# Minibinder substitutions against a CdiI immunity protein

The target was a CdiI immunity protein domain-containing protein from Comamonadaceae.

Target sequence: MQLHYLDFDYSEDDAGNGVFDAMAAAWPEQLAALHAEVATVLGWAHAQFGEPGPIDEEADWDVDLGSLVETSERQTLAFDPVAQRLTAVPGAPGQPRHTVSVSISGRPAFCAALRERFGLDGP

Starting binder sequence: MKEERRRKKNKLRERSILKHFPKLFKKVEEMSPEERRREIEGIRARINDYFEVLIKLNGGFAELKGEIDRLFDAGKPDEALEELKRRVKELQ

Co-folded model of the target and the binder:
Amino acid sequence: MQLHYLDFDYSEDDAGNGVFDAMAAAWPEQLAALHAEVATVLGWAHAQFGEPGPIDEEADWDVDLGSLVETSERQTLAFDPVAQRLTAVPGAPGQPRHTVSVSISGRPAFCAALRERFGLDGP
Amino acid sequence: MKEERRRKKNKLRERSILKHFPKLFKKVEEMSPEERRREIEGIRARINDYFEVLIKLNGGFAELKGEIDRLFDAGKPDEALEELKRRVKELQ
Repeated sequence: MQLHYLDFDYSEDDAGNGVFDAMAAAWPEQLAALHAEVATVLGWAHAQFGEPGPIDEEADWDVDLGSLVETSERQTLAFDPVAQRLTAVPGAPGQPRHTVSVSISGRPAFCAALRERFGLDGP
Repeated sequence: MKEERRRKKNKLRERSILKHFPKLFKKVEEMSPEERRREIEGIRARINDYFEVLIKLNGGFAELKGEIDRLFDAGKPDEALEELKRRVKELQ
């Protein structure tokens, strides 16, 4: 299965425990599709390996999700030569930019299965 | 014990995030100077996304980000990218 938004990079320790990291940005019209893709990956992990949690506490995998929304606002500056003053007029805000961060950690069996399921690269 | 394992996990996560930079630099290297000028705001935004997480994992990245930001703010994006490339290579 191929991912459209998430581009994971992967590192592992000597025991084969690893971390996959992906970051994706979307404008509002793509956000629902990005969220659906993240949900697809996590839904698979849940179905195959159960509840996430600390790997040393009976869980085979864990996940850390982040979300950031950024907006910008342009202003027009005008100089009033009589008053000797600048005035600022706000323009329309720009579209929000959404960033989603996905960090998935796992034991060796989890990491191998995730790579196989989604066609991801190894170390 | 728990803190030691959290540090190891954070270090792996840091390493995974840092692997995004060589891929970004290769993409930038393939751009013409005109393409780079068009894309520079997007390139900087992507770098900021990576640093947002890196700083949470290791506060020492805040100093590096500040150094790179100064070059961008001075209108020297090519120097910023080359310095970032150099600094990321040192971390490997």

Every structure and outcome here was a computed prediction, and none was measured in a laboratory.

## 1. Lys23Met

Lys23, in the binder's first helix, formed salt bridges with target Asp7 and Asp9. Modelled in complex with the target, the Lys23Met mutant appeared to be a far weaker binder. It could not be placed reliably, so its contacts were unknown. Methionine has similar reach but no charge, which suggested that these aspartates needed a positive partner.

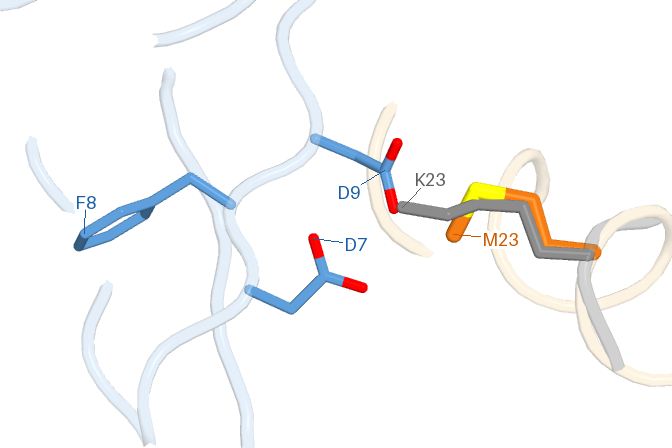
Lys23Met overlaid on the earlier design's pose, with the old side chain in gray, the new one in orange and target Asp7, Phe8 and Asp9 in blue. Here and below, any dashes link polar atoms that lie close in one sampled model; the description keeps to bonds found in a majority of the models.

## 2. Ile17Tyr

Binder Ile17, also in the first helix, rested against target Asp21. The Ile17Tyr mutant was predicted to underperform the incumbent, which was still the starting design. No dependable binding position emerged. The larger, rigid ring may not have fitted between the helix and the target's strands.

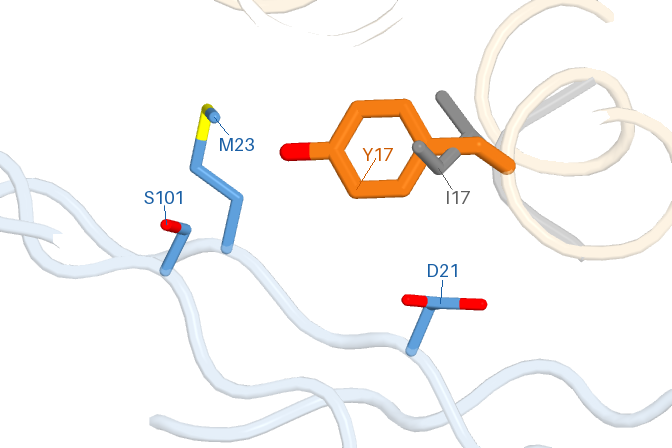
Ile17Tyr beside target Asp21, Met23 and Ser101.

## 3. Arg5Lys

Near the start of the first helix, binder Arg5 lay against Asp56 in a target loop and formed a salt bridge with it. The computed verdict on Arg5Lys was detrimental. The mutant's placement was uncertain, leaving no contacts to explain the result. Since lysine is also positive, charge alone did not seem to decide what suited this position.

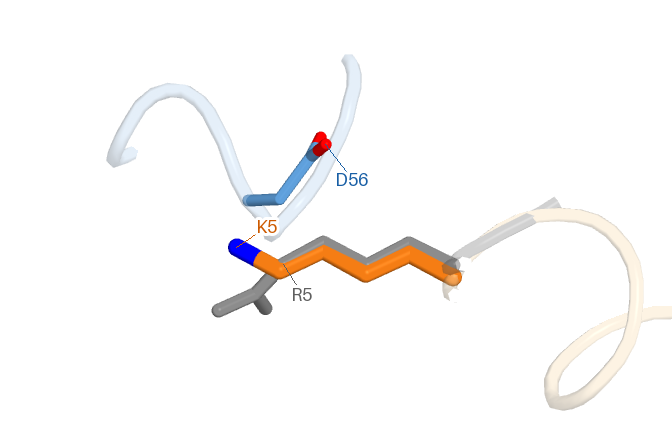
Arg5Lys next to target Asp56.

## 4. Asp49Ser

Asp49, in the binder's second helix, formed a salt bridge with target Arg97 while sitting near the like charge of target Glu70. With Asp49Ser in place, the binder was expected to hold the target more loosely. The complex was too uncertain to read. Giving up the salt bridge may have cost more than was gained by relieving the repulsion.

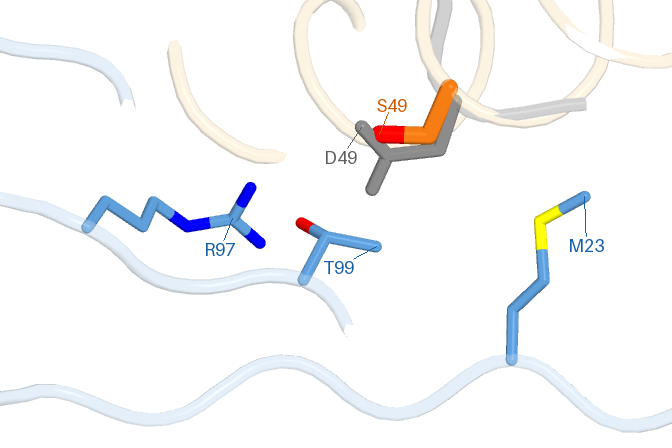
Asp49Ser with target Met23, Arg97 and Thr99.

## 5. Asp49Pro

Proline replaced the same binder aspartate, the partner of target Arg97. Once Asp49Pro was made, the predicted interaction was undermined. The proline touched target Thr99 but offered no salt bridge, and binder His20 lost a hydrogen bond to target Asp21. The missing charge was a likely cause, perhaps compounded by proline's tendency to distort helices.

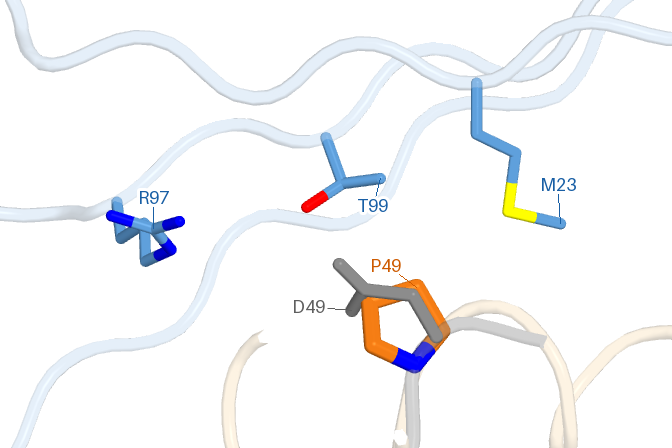
Asp49Pro near target Met23, Arg97 and Thr99.

## 6. Leu12Tyr

Leu12, in the binder's first helix, nestled against target Ser11, Glu12, Asp13 and Val19. In the modelled complex, Leu12Tyr looked like a much weaker binder than the incumbent. It settled into no trustworthy orientation. A patch that accommodated leucine was probably a poor match for a long aromatic side chain with a polar tip.

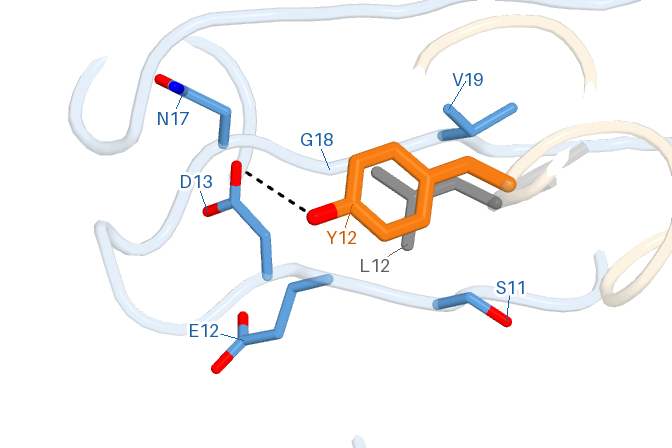
Leu12Tyr among target Ser11, Glu12, Asp13, Asn17, Gly18 and Val19.

## 7. Glu52Asn

Binder Glu52, in the second helix, had no lasting contact with the target. The Glu52Asn mutant outperformed the starting design in the prediction and became the incumbent. Asn52 only grazed target Leu68, while binder Ile17 gained contact with target Met23. So light a touch at position 52 explained little. Removing a negative charge near an acidic surface may have helped, as may a small shift in how the helices sat.

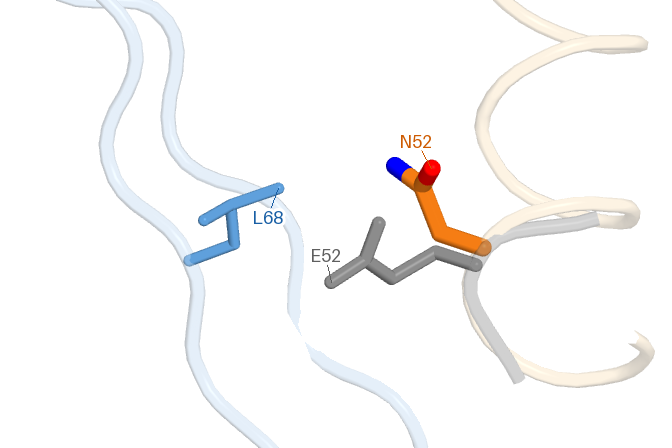
Glu52Asn beside target Leu68.

## 8. Val53Leu

Binder Val53, in the second helix, made a hydrophobic contact with target Met23. Val53Leu, added to the design carrying Asn52, was computed to be detrimental. Leucine kept that contact and reached target Ser101, and binder Asp49 also came against Met23. However, binder Ile17 parted from Met23, binder Arg13 no longer leaned on target Ser103, and binder Arg5 lost a salt bridge to target Glu57. The extra bulk may have nudged the first helix out of place.

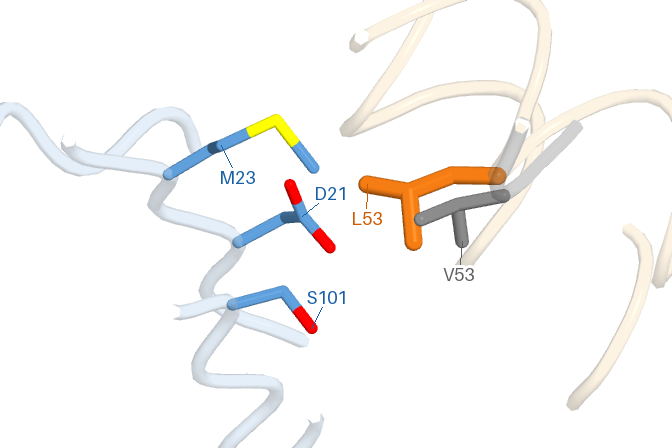
Val53Leu with target Asp21, Met23 and Ser101.

## 9. His20Phe

His20, in the binder's first helix, hydrogen bonded to the side chains of target Asp9 and Asp21 and to the backbone of Asp21. With His20Phe, the binder was predicted to bind more loosely. The new ring lay across target Asp7, Asp9, Asp21 and Met23. Binder Arg13 and Ser16 gained contacts with Asp21, while Arg13 left target Val19 and binder Asp49 left target Thr99. Broader contact apparently did not make up for covering carboxylates with a ring that lacks histidine's hydrogen-bonding nitrogens.

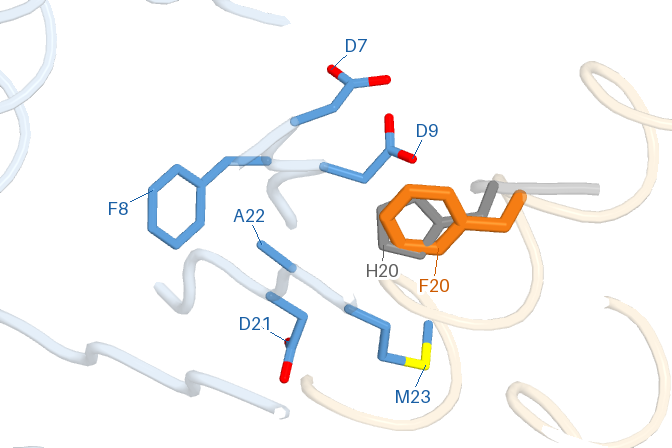
His20Phe among target Asp7, Phe8, Asp9, Asp21, Ala22 and Met23.

## 10. Leu12Glu

Glutamate replaced the binder leucine that covered target Ser11, Glu12, Asp13 and Val19. Leu12Glu severely undermined the modelled interaction. The new side chain still touched target Glu12 and Val19, and it hydrogen bonded to Ser11 and the target's Glu12 backbone. Among other shifts along the helix, binder Ser16 lost its backbone-mediated hydrogen bonds with Ser11. The new bonds probably could not offset the cost of a negative charge beside the target's acidic residues.

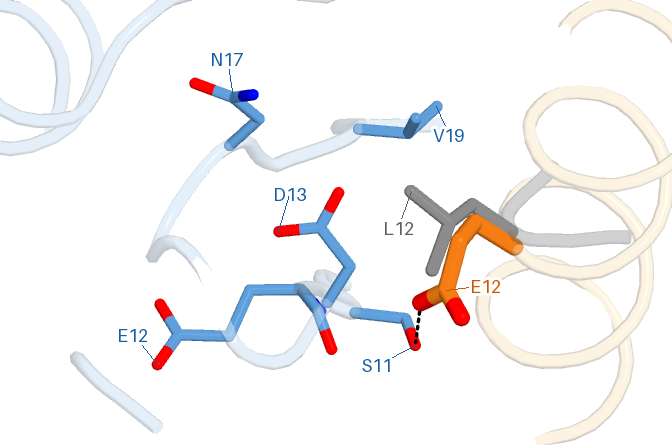
Leu12Glu near target Ser11, Glu12, Asp13, Asn17 and Val19.

## 11. Leu12Lys

Leu12Lys put the opposite charge where the binder's leucine met target Val19 and the stretch from Ser11 to Asp13. Modelled with the target, this mutant seemed a far weaker binder. No reliable arrangement of the complex was found. Despite its acidic neighbours, the position appeared to need a nonpolar surface more than a complementary charge.

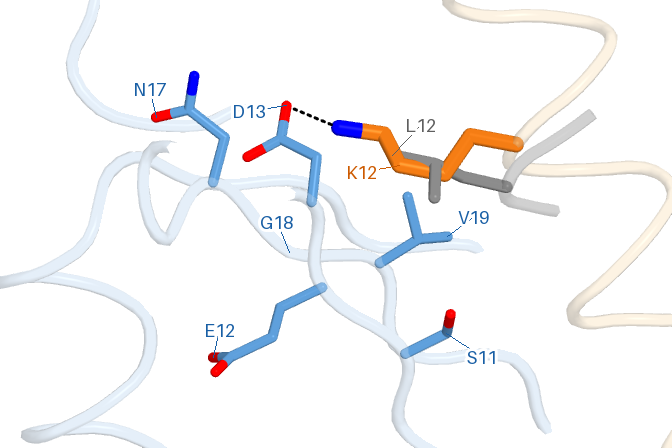
Leu12Lys with target Ser11, Glu12, Asp13, Asn17, Gly18 and Val19.

## 12. Leu12Gln

Leu12Gln exchanged the same binder leucine, seated against target Val19 and its neighbours, for an uncharged polar residue. The mutant was predicted to fall far short of the incumbent. Its contacts could not be assigned with any certainty. Since a neutral amide also fared badly, the loss of leucine's hydrophobic fit was the likeliest common cause at this position.

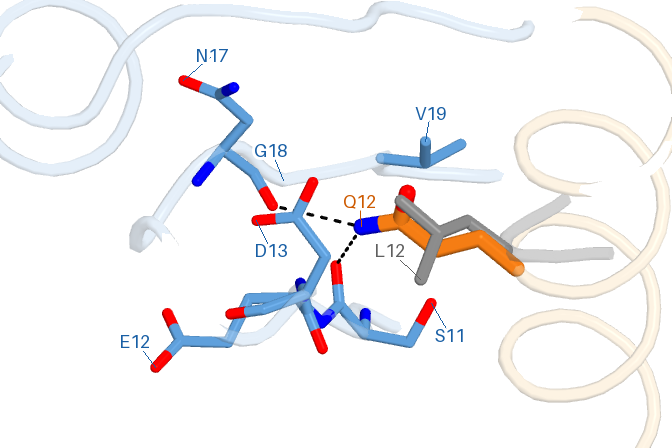
Leu12Gln beside target Ser11, Glu12, Asp13, Asn17, Gly18 and Val19.

## 13. Asp49Glu

In the incumbent, binder Asp49 paired with target Arg97, touched target Thr99 and lay near target Glu70. The computed verdict on Asp49Glu was strongly detrimental. Glutamate still touched Thr99, but the salt bridge was gone, as was a hydrogen bond from binder His20 to target Asp21. With the charge unchanged, the extra methylene probably carried the carboxylate out of position.

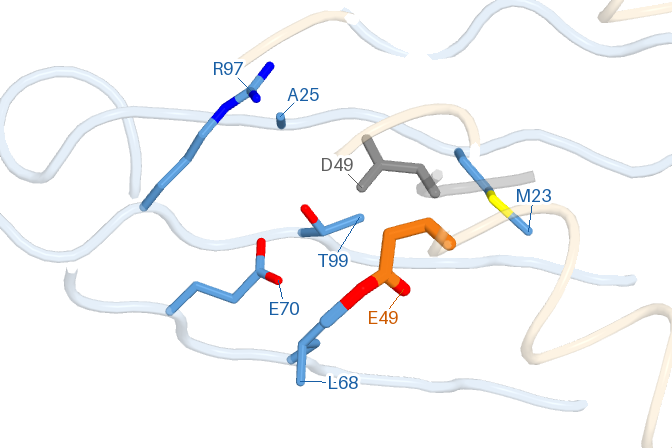
Asp49Glu among target Met23, Ala25, Leu68, Glu70, Arg97 and Thr99.

## 14. Asp49Met

Asp49Met placed a flexible nonpolar chain where the binder's aspartate met target Arg97 and Thr99. With this substitution, the binder was expected to grip the target much more loosely. Its position on the target remained unresolved. Methionine is both longer than aspartate and uncharged, and either difference could have disturbed this site.

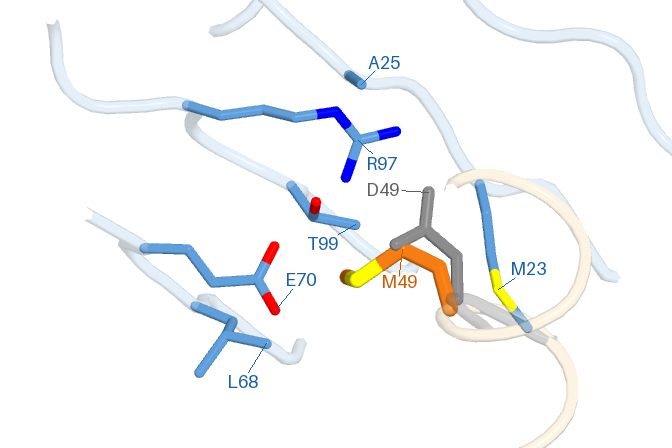
Asp49Met overlaid on the earlier design's pose, with target Met23, Ala25, Leu68, Glu70, Arg97 and Thr99.

## 15. Arg46Phe

Arg46, in the binder's second helix, hydrogen bonded to the backbone of target Met23 and sat near the like charge of target Arg97. After Arg46Phe, the predicted interaction was about the same as the incumbent's, and the substitution was not kept. Phenylalanine only brushed Arg97. Binder Tyr50 gained a hydrogen bond to the Met23 backbone, and binder Asp49 came into contact with Met23 as binder Ile17 left it. These gains and losses, together with the relief of repulsion, may have cancelled out.

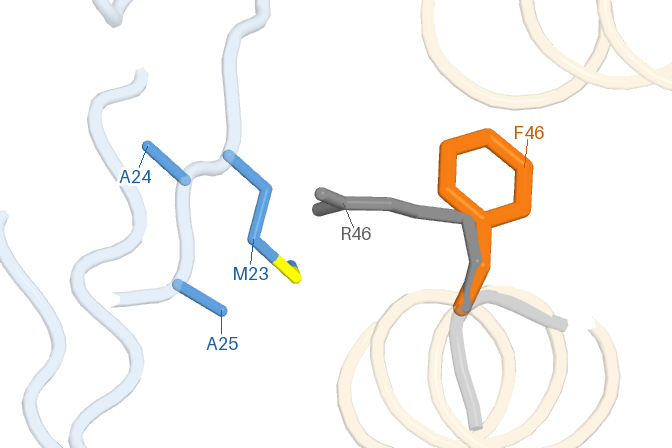
Arg46Phe next to target Met23, Ala24 and Ala25.

## 16. Asp49Ser with Asn52

Asp49Ser was tried again, this time in the binder carrying Asn52, where the aspartate contacted target Arg97 and Thr99. The modelled mutant appeared to be a much weaker binder. Serine made only glancing contact with target Met23 and Thr99. Binder Ser16 traded hydrogen bonds with target Ser11 for bonds with target Asp9 and Asp21, and binder His20 lost a hydrogen bond to Asp21. These distant changes suggested that Asp49 helped keep the whole binder aligned.

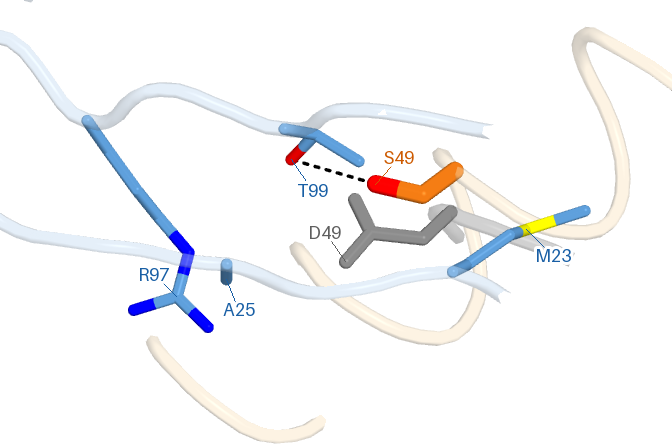
Asp49Ser beside target Met23, Ala25, Arg97 and Thr99.

## 17. Arg5Ser

In the incumbent, binder Arg5 formed salt bridges with target Asp56 and Glu57. The Arg5Ser mutant was predicted to outperform that design, and Ser5 was carried forward alongside Asn52. Serine hydrogen bonded to Asp56, with no other change in contacts. Exposed salt bridges often contribute little, and a short side chain may have met this loop at less cost in flexibility. That reading also fitted the poor showing of the long, mobile lysine.

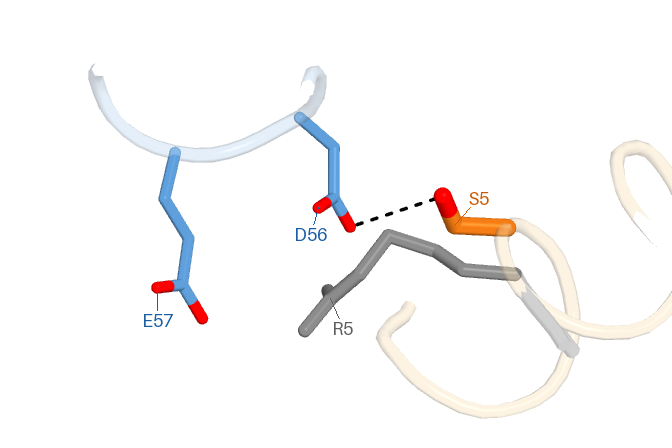
Arg5Ser with target Asp56 and Glu57.

## 18. Ser16Ala

Ser16, in the binder's first helix, hydrogen bonded with target Ser11 and the backbone of target Val19. The computed verdict on Ser16Ala was strongly beneficial, and the mutant became the incumbent. Alanine gave up those bonds and tucked against target Tyr10. Target Asp21 gained a salt bridge with binder Arg13 and closer contact with binder His20, while binder Arg15 went from resting on Ser11 to hydrogen bonding with it. A small, helix-favoring residue with no hydroxyl to satisfy probably let its neighbours engage the target better.

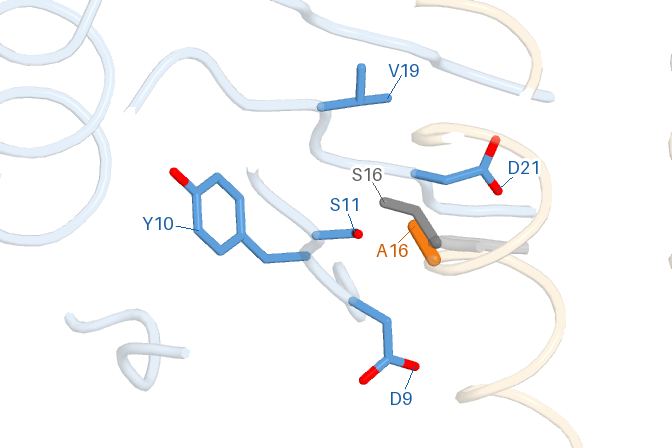
Ser16Ala among target Asp9, Tyr10, Ser11, Val19 and Asp21.

## The resulting design and the target's preferences

The best design was Arg5Ser/Ser16Ala/Glu52Asn. It was predicted to be far better than the starting binder, and its interface was modelled with confidence.

Final binder sequence: MKEESRRKKNKLRERAILKHFPKLFKKVEEMSPEERRREIEGIRARINDYFNVLIKLNGGFAELKGEIDRLFDAGKPDEALEELKRRVKELQ

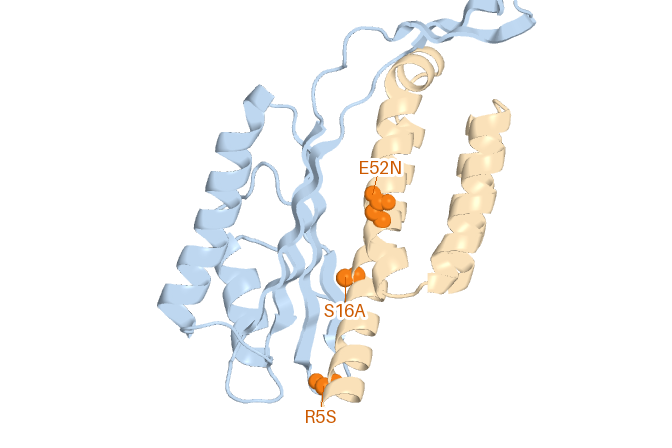
The whole final complex, with the target in pale blue, the binder in pale orange and the side chains changed by Arg5Ser/Ser16Ala/Glu52Asn as orange spheres.

The predictions favored a first helix that met the target's acidic surface with positive charges and hydrogen-bonding groups. Binder Lys23 paired with target Asp7 and Asp9, and binder His20 bridged target Asp9 and Asp21; a nonpolar replacement at either was unfavorable. Binder Lys2, Lys9 and Arg13 also formed salt bridges, though they were never varied.

Within that polar face, the predictions favored leucine at binder position 12, where charged, amide and aromatic replacements all carried large penalties. They also preferred alanine to serine at 16, and a short serine to arginine or lysine at 5, opposite target Asp56.

On the second helix, they favored aspartate at 49, whose charge and length both seemed to suit target Arg97, and neutral asparagine over glutamate at 52. Position 46 tolerated either arginine or phenylalanine. Binder Ile17, Tyr50 and Val53 gathered around target Met23, and the larger residues tried at 17 and 53 fared worse. In these models, the things to avoid were extra bulk at those two positions, a polar residue at 12, the loss of Asp49, and the assumption that every acidic target residue needed a positive partner.